# A minibinder for a Treponema zinc finger domain protein

The target is a DNA topoisomerase type IA zinc finger domain-containing protein from Treponema, possibly a single domain of it.

Target sequence: MELVTDEKIKTKVLYSELKEYGFKLDSRVRCIHCGRPFQGKGLRVFREGESHFVYCKFPDCDGSIIDIVAEDDEDFAEIFPVS

Starting binder sequence: GRFTVEEWKPIIREMSWEEFKRLARGVREENHAAVRAGDRKRQRELHAFVKITYKEFRRAELERAAS

Predicted structure:
């Protein structure tokens, strides 16, 4: 896998991927693996052949796009309080 | 469902955080296969599965801590 550094490609992929889960680039989200909140546009994009994979913003976290919830998701609010 | 949350509940209730993270990494690999196949429905199903199983894991932790 190769990190996508081209901002146009990264933005296009993230827009499409986030939209599938009801998010926008500037949506506040949280990765449930590390519990850290960030904007959806902060996700990392990797390329493998013709496929793109989306990972948590933070390189030390193994979370991917399927681990992303809204920062204020009621199901997780008590678990990950925002200070 | 066939092999769903009902079958996973007793297993998840006994997991450590490290064991749960390994399950989540396995689900991530299934998602990678779905991405390669262009299977958006499967990707959404896996996202929902992760949310449900994480909630079950946390519920079990809270129950153990309360006993």
């Amino acid at each position: 896998m190769e990190l996508v550094t081209d901002e146009k490609i990264k933005t296009k992929v993230l827009y499409s991927e986030l939209k599938e889960y009801g998010f926008k680039l500037d949506s506040r989200v949280r990765c449930i693996h590390c519990g850290r909140p960030f904007q959806g546009k902060g996700l990392r994009v990797f390329r493998e052949g013709e496929s793109h994979f989306v990972y948590c913003k933070f390189p030390d976290c193994d979370g991917s796009i399927i681990d992303i919830v809204a920062e204020d998701d009621e199901d997780f609010a008590e678990i990950f309080p925002v200070s | 469902g066939r092999f769903t949350v009902e079958e996973w509940k007793p297993i998840i209730r006994e997991m450590s955080w490290e064991e749960f993270k390994r399950l989540a990494r396995g689900v991530r690999e299934e998602n990678h296969a779905a991405v390669r196949a262009g299977d958006r429905k499967r990707q959404r199903e896996l996202h929902a599965f992760v949310k449900i199983t994480y909630k079950e894991f946390r519920r079990a932790e809270l129950e153990r801590a309360a006993s």

All structures and effects on binding described here are computed predictions, not laboratory measurements.

## Helix 3 and the target's acidic edges

The first variant carries p.Lys55Val, replacing a binder lysine that forms a salt bridge with target Asp75. With this replacement, the binder is predicted to bind better. Val55 rests against target Phe76 and Ile79, suggesting that nonpolar contact is worth more here than the charge pair. This variant becomes the parent sequence, on which others are built until one surpasses it.

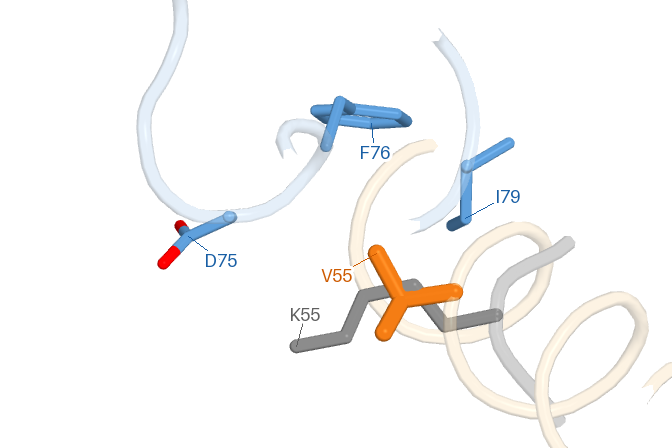
The p.Lys55Val site with target Asp75, Phe76 and Ile79, showing the old side chain in gray, the new in orange and target residues in blue. These views use one predicted model apiece and draw its polar contacts as dashes; the text goes by what most predictions agree on, which may be fewer bonds.

The replacement p.Arg40Asn removes an arginine that hydrogen-bonds to target Ser16, pairs with Glu17 and lies against Glu20. Set against the parent sequence, its modelled binding is about the same, and it is not kept. Asn40 retains only the Glu20 contact, so the arginine's polar bonds, perhaps competing with water, appear to add little.

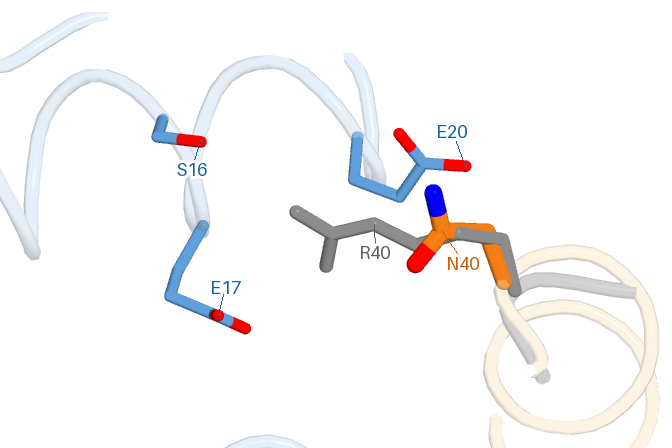
The p.Arg40Asn site with target Ser16, Glu17 and Glu20.

Next, p.Arg40His changes the same arginine, while p.Ala24Ile replaces a helix 2 alanine that grazes target His33, Ile66 and Asp67. In predicted binding, the pair is neither a gain nor a loss, and the parent sequence stands. His40 only brushes target Glu20, and Ile24 only Asp67, whose charge a hydrocarbon cannot complement.

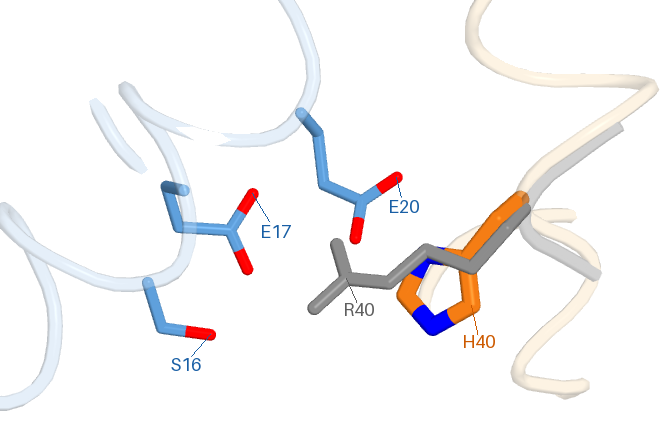
The p.Arg40His site with target Ser16, Glu17 and Glu20.

## Around target Phe53, Tyr55 and Tyr21

One variant combines p.His32Arg, p.Gln43Tyr and p.Arg58Ile. Binder His32 lies on target Phe53 and hydrogen-bonds to Tyr55, Gln43 skims target Glu17 and Tyr21, and Arg58 leans on target Ile79. If all three are replaced, binding is expected to be far worse, so none is kept. Tyr43 engages both its neighbours and Ile58 still meets Ile79, but Arg32 lacks the Tyr55 bond, and binder Trp17, Arg25 and Val27 lose contacts. Disturbance of helix 2 may outweigh the additions.

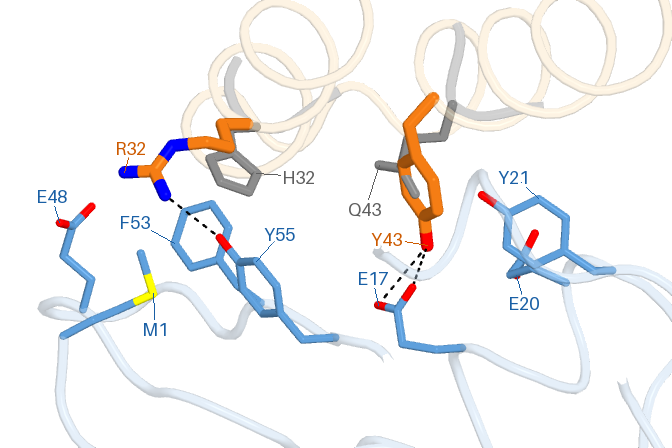
The p.Gln43Tyr and p.His32Arg sites with target residues including Glu17, Tyr21, Phe53 and Tyr55.

On helix 2, p.Asn31Ala and p.Val35Lys alter residues touching target Ile66 and Phe53, respectively. Compared with the parent sequence, the variant's computed binding is inferior, and it is set aside. Both contacts persist, and Lys35 reaches target Glu17 and the His52 backbone, but binder His32 loses its bond to Tyr55. That loss or the smaller side chain at position 31 could be responsible.

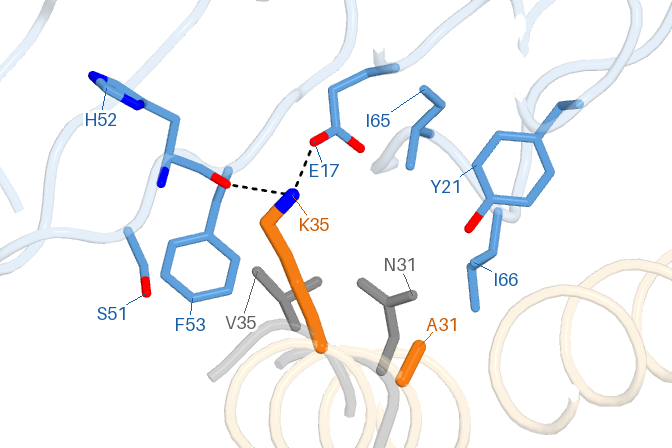
The p.Val35Lys and p.Asn31Ala sites with target residues including Glu17, His52, Phe53 and Ile66.

Another variant joins p.Val35Leu and p.Arg58Ile, at the contacts with target Phe53 and Ile79, to p.His47Phe. Binder His47, on helix 3, sits against target Tyr21 and Ile66 and hydrogen-bonds to the Ile68 backbone. In modelled binding, this is a step backward, and the parent sequence stays. All three new residues keep the packing, but Phe47 cannot make the backbone bond, and binder His32 loses its own bond to Tyr55. Either loss may matter.

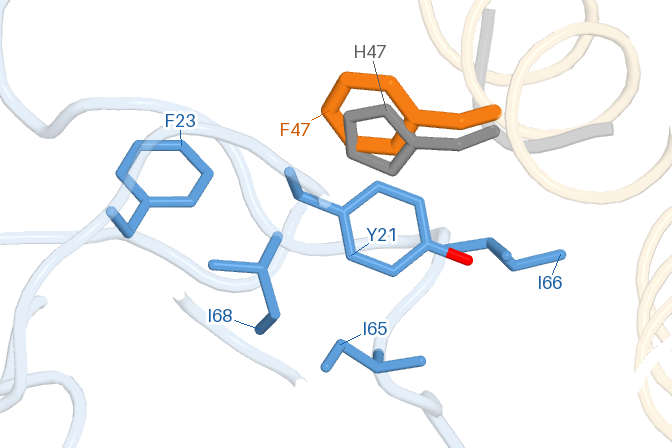
The p.His47Phe site with target residues including Tyr21, Ile66 and Ile68.

The replacements p.Phe20Leu, p.His32Trp and p.Arg40Asn affect a faint helix 2 contact with target Ile32, the histidine bonded to target Tyr55 and the arginine beside target Glu17. Made together, they are predicted to weaken binding greatly, and are dropped. Leu20 has no lasting contact, and Trp32 covers Phe53 and Tyr55 without the hydrogen bond. Since p.Arg40Asn alone is neutral, suspicion falls on the other two.

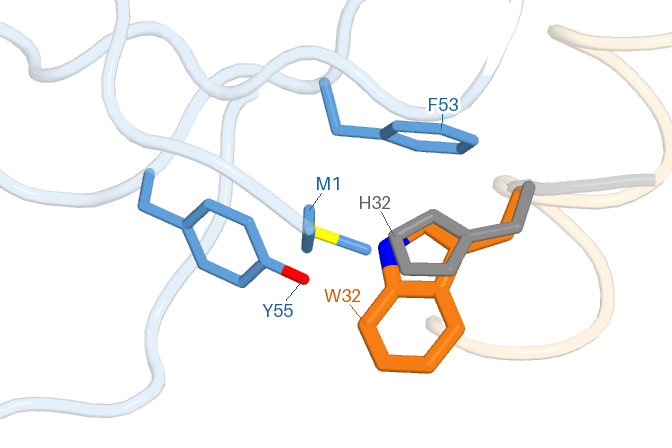
The p.His32Trp site with target Met1, Phe53 and Tyr55.

## Helix 2 along target Asp62 to Asp67

The next variant pairs p.Ala24Lys, at the alanine near target His33 and Asp67, with p.Val35Lys, at the valine on target Phe53. Against the parent sequence, its predicted binding is far superior, and it becomes the new parent. Lys24 hydrogen-bonds to His33 and forms a salt bridge with Asp67, while Lys35 again reaches target Glu17 and His52. Because Lys35 also occurs in a poorer variant, Lys24 is the likelier contributor, offering reach and charge that alanine and isoleucine lack.

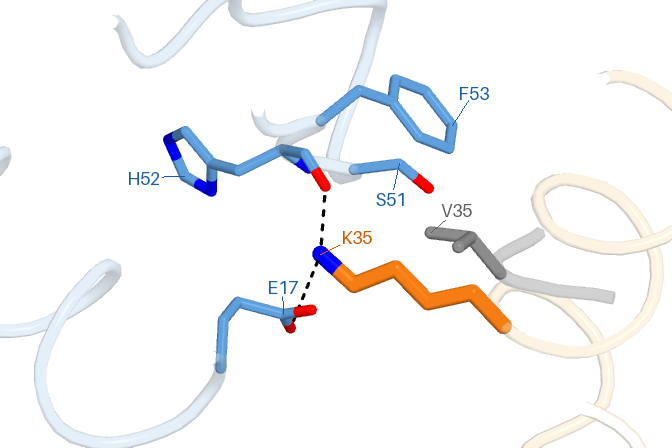
The p.Val35Lys site with target Glu17, Ser51, His52 and Phe53.

The single replacement p.Arg28Ile shortens a side chain lying across target Tyr55 and Ser64. In computed binding, it is a large step backward and is not retained. Ile28 touches target Ser64 and Ile66 but not Tyr55, and binder Asn31 loses a hydrogen bond to target Tyr21. The site probably needs arginine's length, and perhaps its charge near target Asp62.

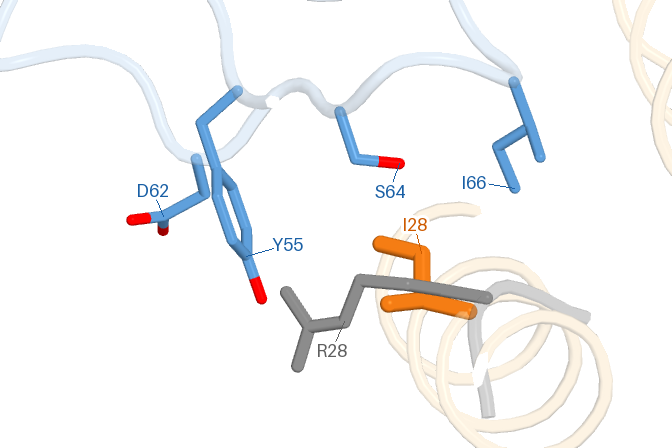
The p.Arg28Ile site with target Tyr55, Asp62, Ser64 and Ile66.

## The nonpolar patches and their borders

With p.Lys35Trp comes p.Tyr54Lys. Binder Lys35 contacts target Glu17, His52 and Phe53, while Tyr54, on helix 3, nestles among target Ile32, Phe76, Ile79 and Phe80. If both are replaced, the binder is expected to bind far worse, so the parent sequence remains. Trp35 hydrogen-bonds to Glu17 but leaves Phe53 for Ser51. Lys54 loses Ile79 and brings a charge among nonpolar groups, a plausible cost that cannot be separated from the change at 35.

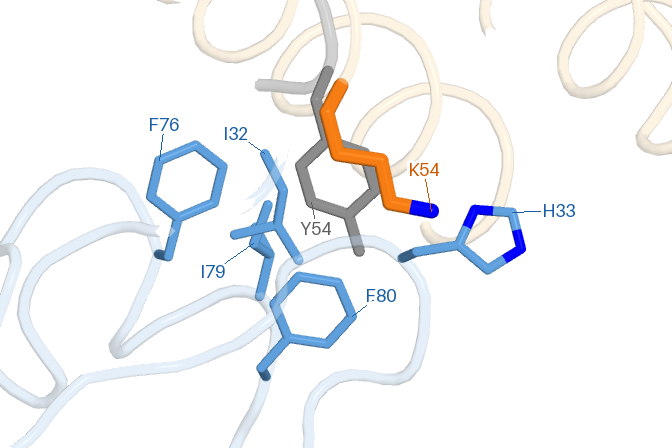
The p.Tyr54Lys site with target Ile32, His33, Phe76, Ile79 and Phe80.

The replacement p.Asn31His exchanges an asparagine that hydrogen-bonds to target Tyr21 and touches Ile66. Beside the parent sequence, its modelled binding is essentially indistinguishable, and it is not adopted. His31 makes both contacts, so the imidazole apparently stands in for the amide.

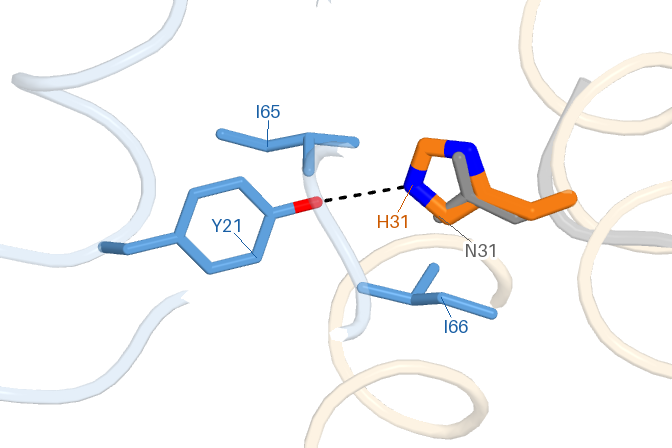
The p.Asn31His site with target Tyr21, Ile65 and Ile66.

In p.His47Ile with p.Arg58Trp, the histidine bonded to the target's Ile68 backbone and the arginine on target Ile79 both change. Predicted binding falls far behind that of the parent sequence, which is kept. Trp58 still meets Ile79, and Ile47 touches target Tyr21 and Ile66 without the backbone bond. As with Phe47, a backbone group left without its partner may be costly, though neither variant isolates this.

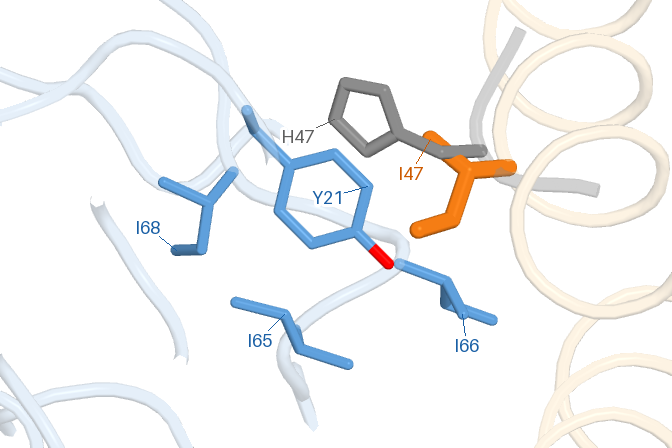
The p.His47Ile site with target Tyr21, Ile65, Ile66 and Ile68.

A further variant combines p.Lys35Val, removing the lysine paired with target Glu17, with p.Ile12Val on helix 1 and p.Ala37Arg on helix 2, both without stable target contact. With these replacements, the binder is predicted to bind better, and all three enter the parent sequence. Val35 rests on target Phe53, and hydrogen bonds return from binder His32 to target Tyr55 and from binder Arg28 to the target's Asp62 backbone. Valine may let helix 2 seat better, although Val12 and Arg37, still outside the interface, could act indirectly.

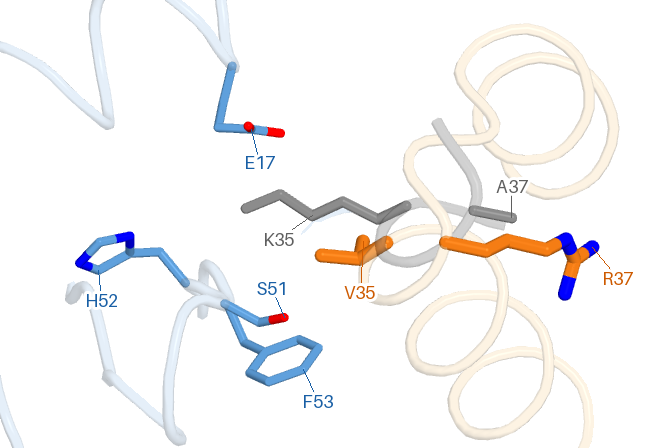
The p.Lys35Val and p.Ala37Arg sites with target Glu17, Ser51, His52 and Phe53.

## From target Ile66 to Ile79

The replacements p.Val27Glu, p.Arg40Glu and p.Lys51Arg come together. Binder Val27 touches target Ile66, Arg40 pairs with target Glu17 and Glu20, and Lys51 with target Asp73 and Asp75. Set against the parent sequence, the variant's computed binding is far inferior, and it is discarded. Arg51 preserves the salt bridges, but Glu27 scarcely reaches Ile66 and Glu40 disengages. Repulsion between the new carboxylates and this acidic surface is a likely explanation.

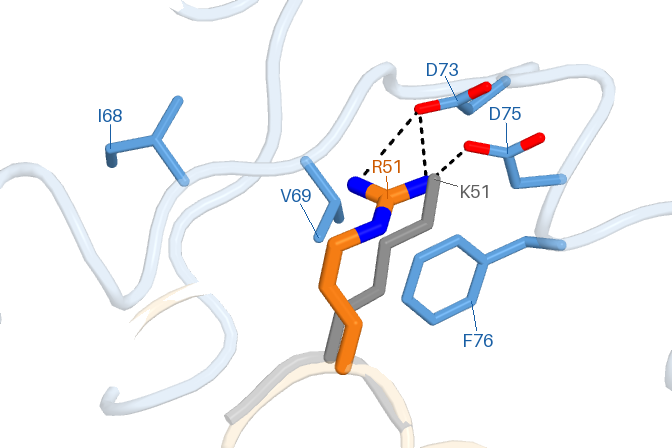
The p.Lys51Arg site with target residues including Asp73, Asp75 and Phe76.

Toward the end of helix 3, p.Val55Ala trims the valine on target Phe76, and p.Leu62Ile alters a leucine grazing target Glu78 and Ile79. In predicted binding, the pair brings neither gain nor loss and is not carried forward. Ala55 makes only glancing contacts while Ile62 settles on Ile79, so the effects may cancel, or both may be small.

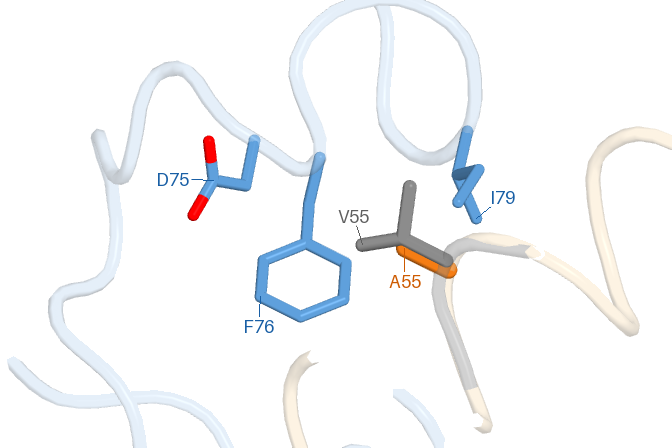
The p.Val55Ala site with target Asp75, Phe76 and Ile79.

Next, p.Asn31His, at the contact with target Ile66, accompanies p.Gln43Met, at the glutamine skimming target Glu17 and Tyr21. If both are made, the binder is expected to bind about equally well, leaving the parent sequence unchanged. His31 hydrogen-bonds to Tyr21 and Met43 lies against it, but contacts with target Ser16 and Ile79 lapse elsewhere, possibly offsetting these gains.

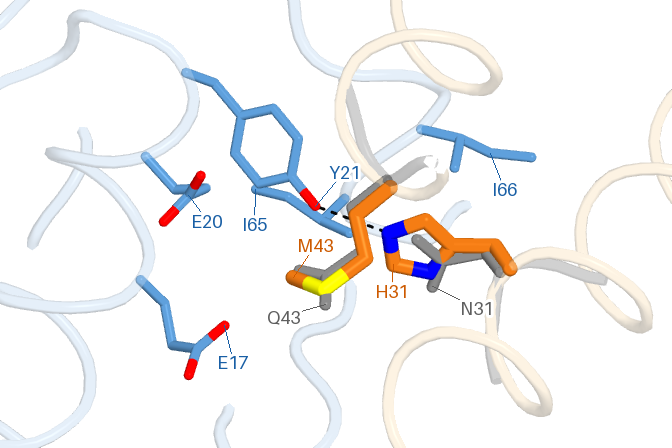
The p.Asn31His and p.Gln43Met sites with target residues including Glu17, Tyr21 and Ile66.

The replacement p.Arg58Met removes the charge from the side chain on target Ile79. Compared with the parent sequence, its modelled binding is much the same, and it is not kept. Met58 maintains the contact, which suggests that arginine serves here mainly through its aliphatic stem.

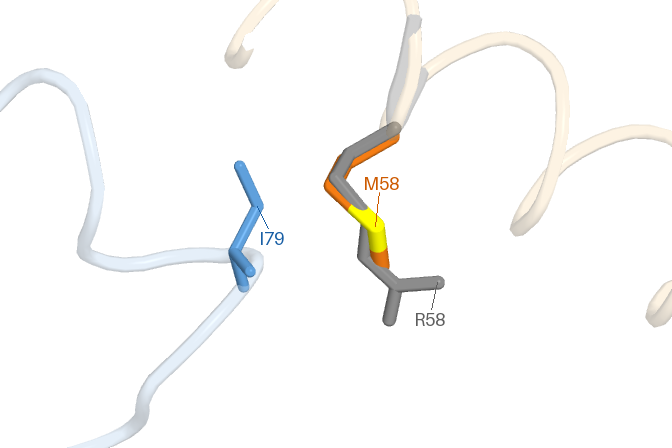
The p.Arg58Met site with target Ile79.

## The interface as a whole

The best design of the series carries p.Ile12Val, p.Ala24Lys, p.Ala37Arg and p.Lys55Val. It is predicted to bind far better than the starting binder, with a confidently modelled interface.

Final binder sequence: GRFTVEEWKPIVREMSWEEFKRLKRGVREENHAAVRRGDRKRQRELHAFVKITYVEFRRAELERAAS

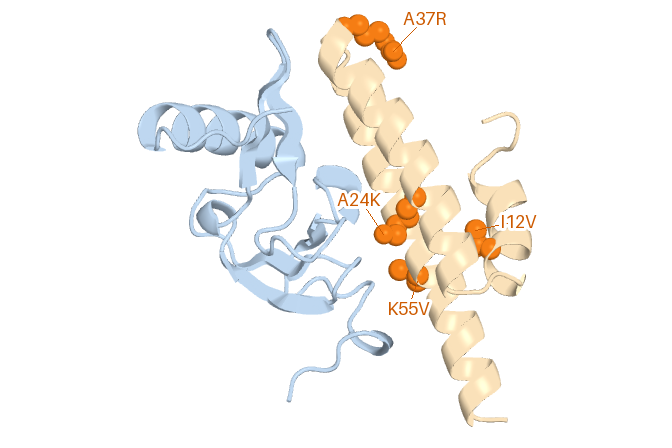
The final complex, with the target in pale blue, the binder in pale orange and side chains that differ from the start as orange spheres.

The predictions favor a binder that covers this target's nonpolar patches and meets the nearby carboxylates with positive charge. On helix 2, that means arginine at 28 across target Tyr55 and, on the evidence of combined replacements, lysine at 24 toward target Asp67, a hydrogen-bonding histidine at 32, and compact valines at 27 and 35. On helix 3, they favor valine over lysine at 55 and, again from combined replacements, histidine at 47 for the target's Ile68 backbone and tyrosine at 54 in the patch around target Phe76.

Binder positions 31, 40 and 58 allow some latitude, accepting histidine, asparagine and methionine, respectively. The predictions disfavor shortening Arg28 to isoleucine, along with designs that put acidic residues at 27 and 40, place a charge at 54, or trade the histidines at 32 and 47 for side chains that keep the packing but give up the hydrogen bond.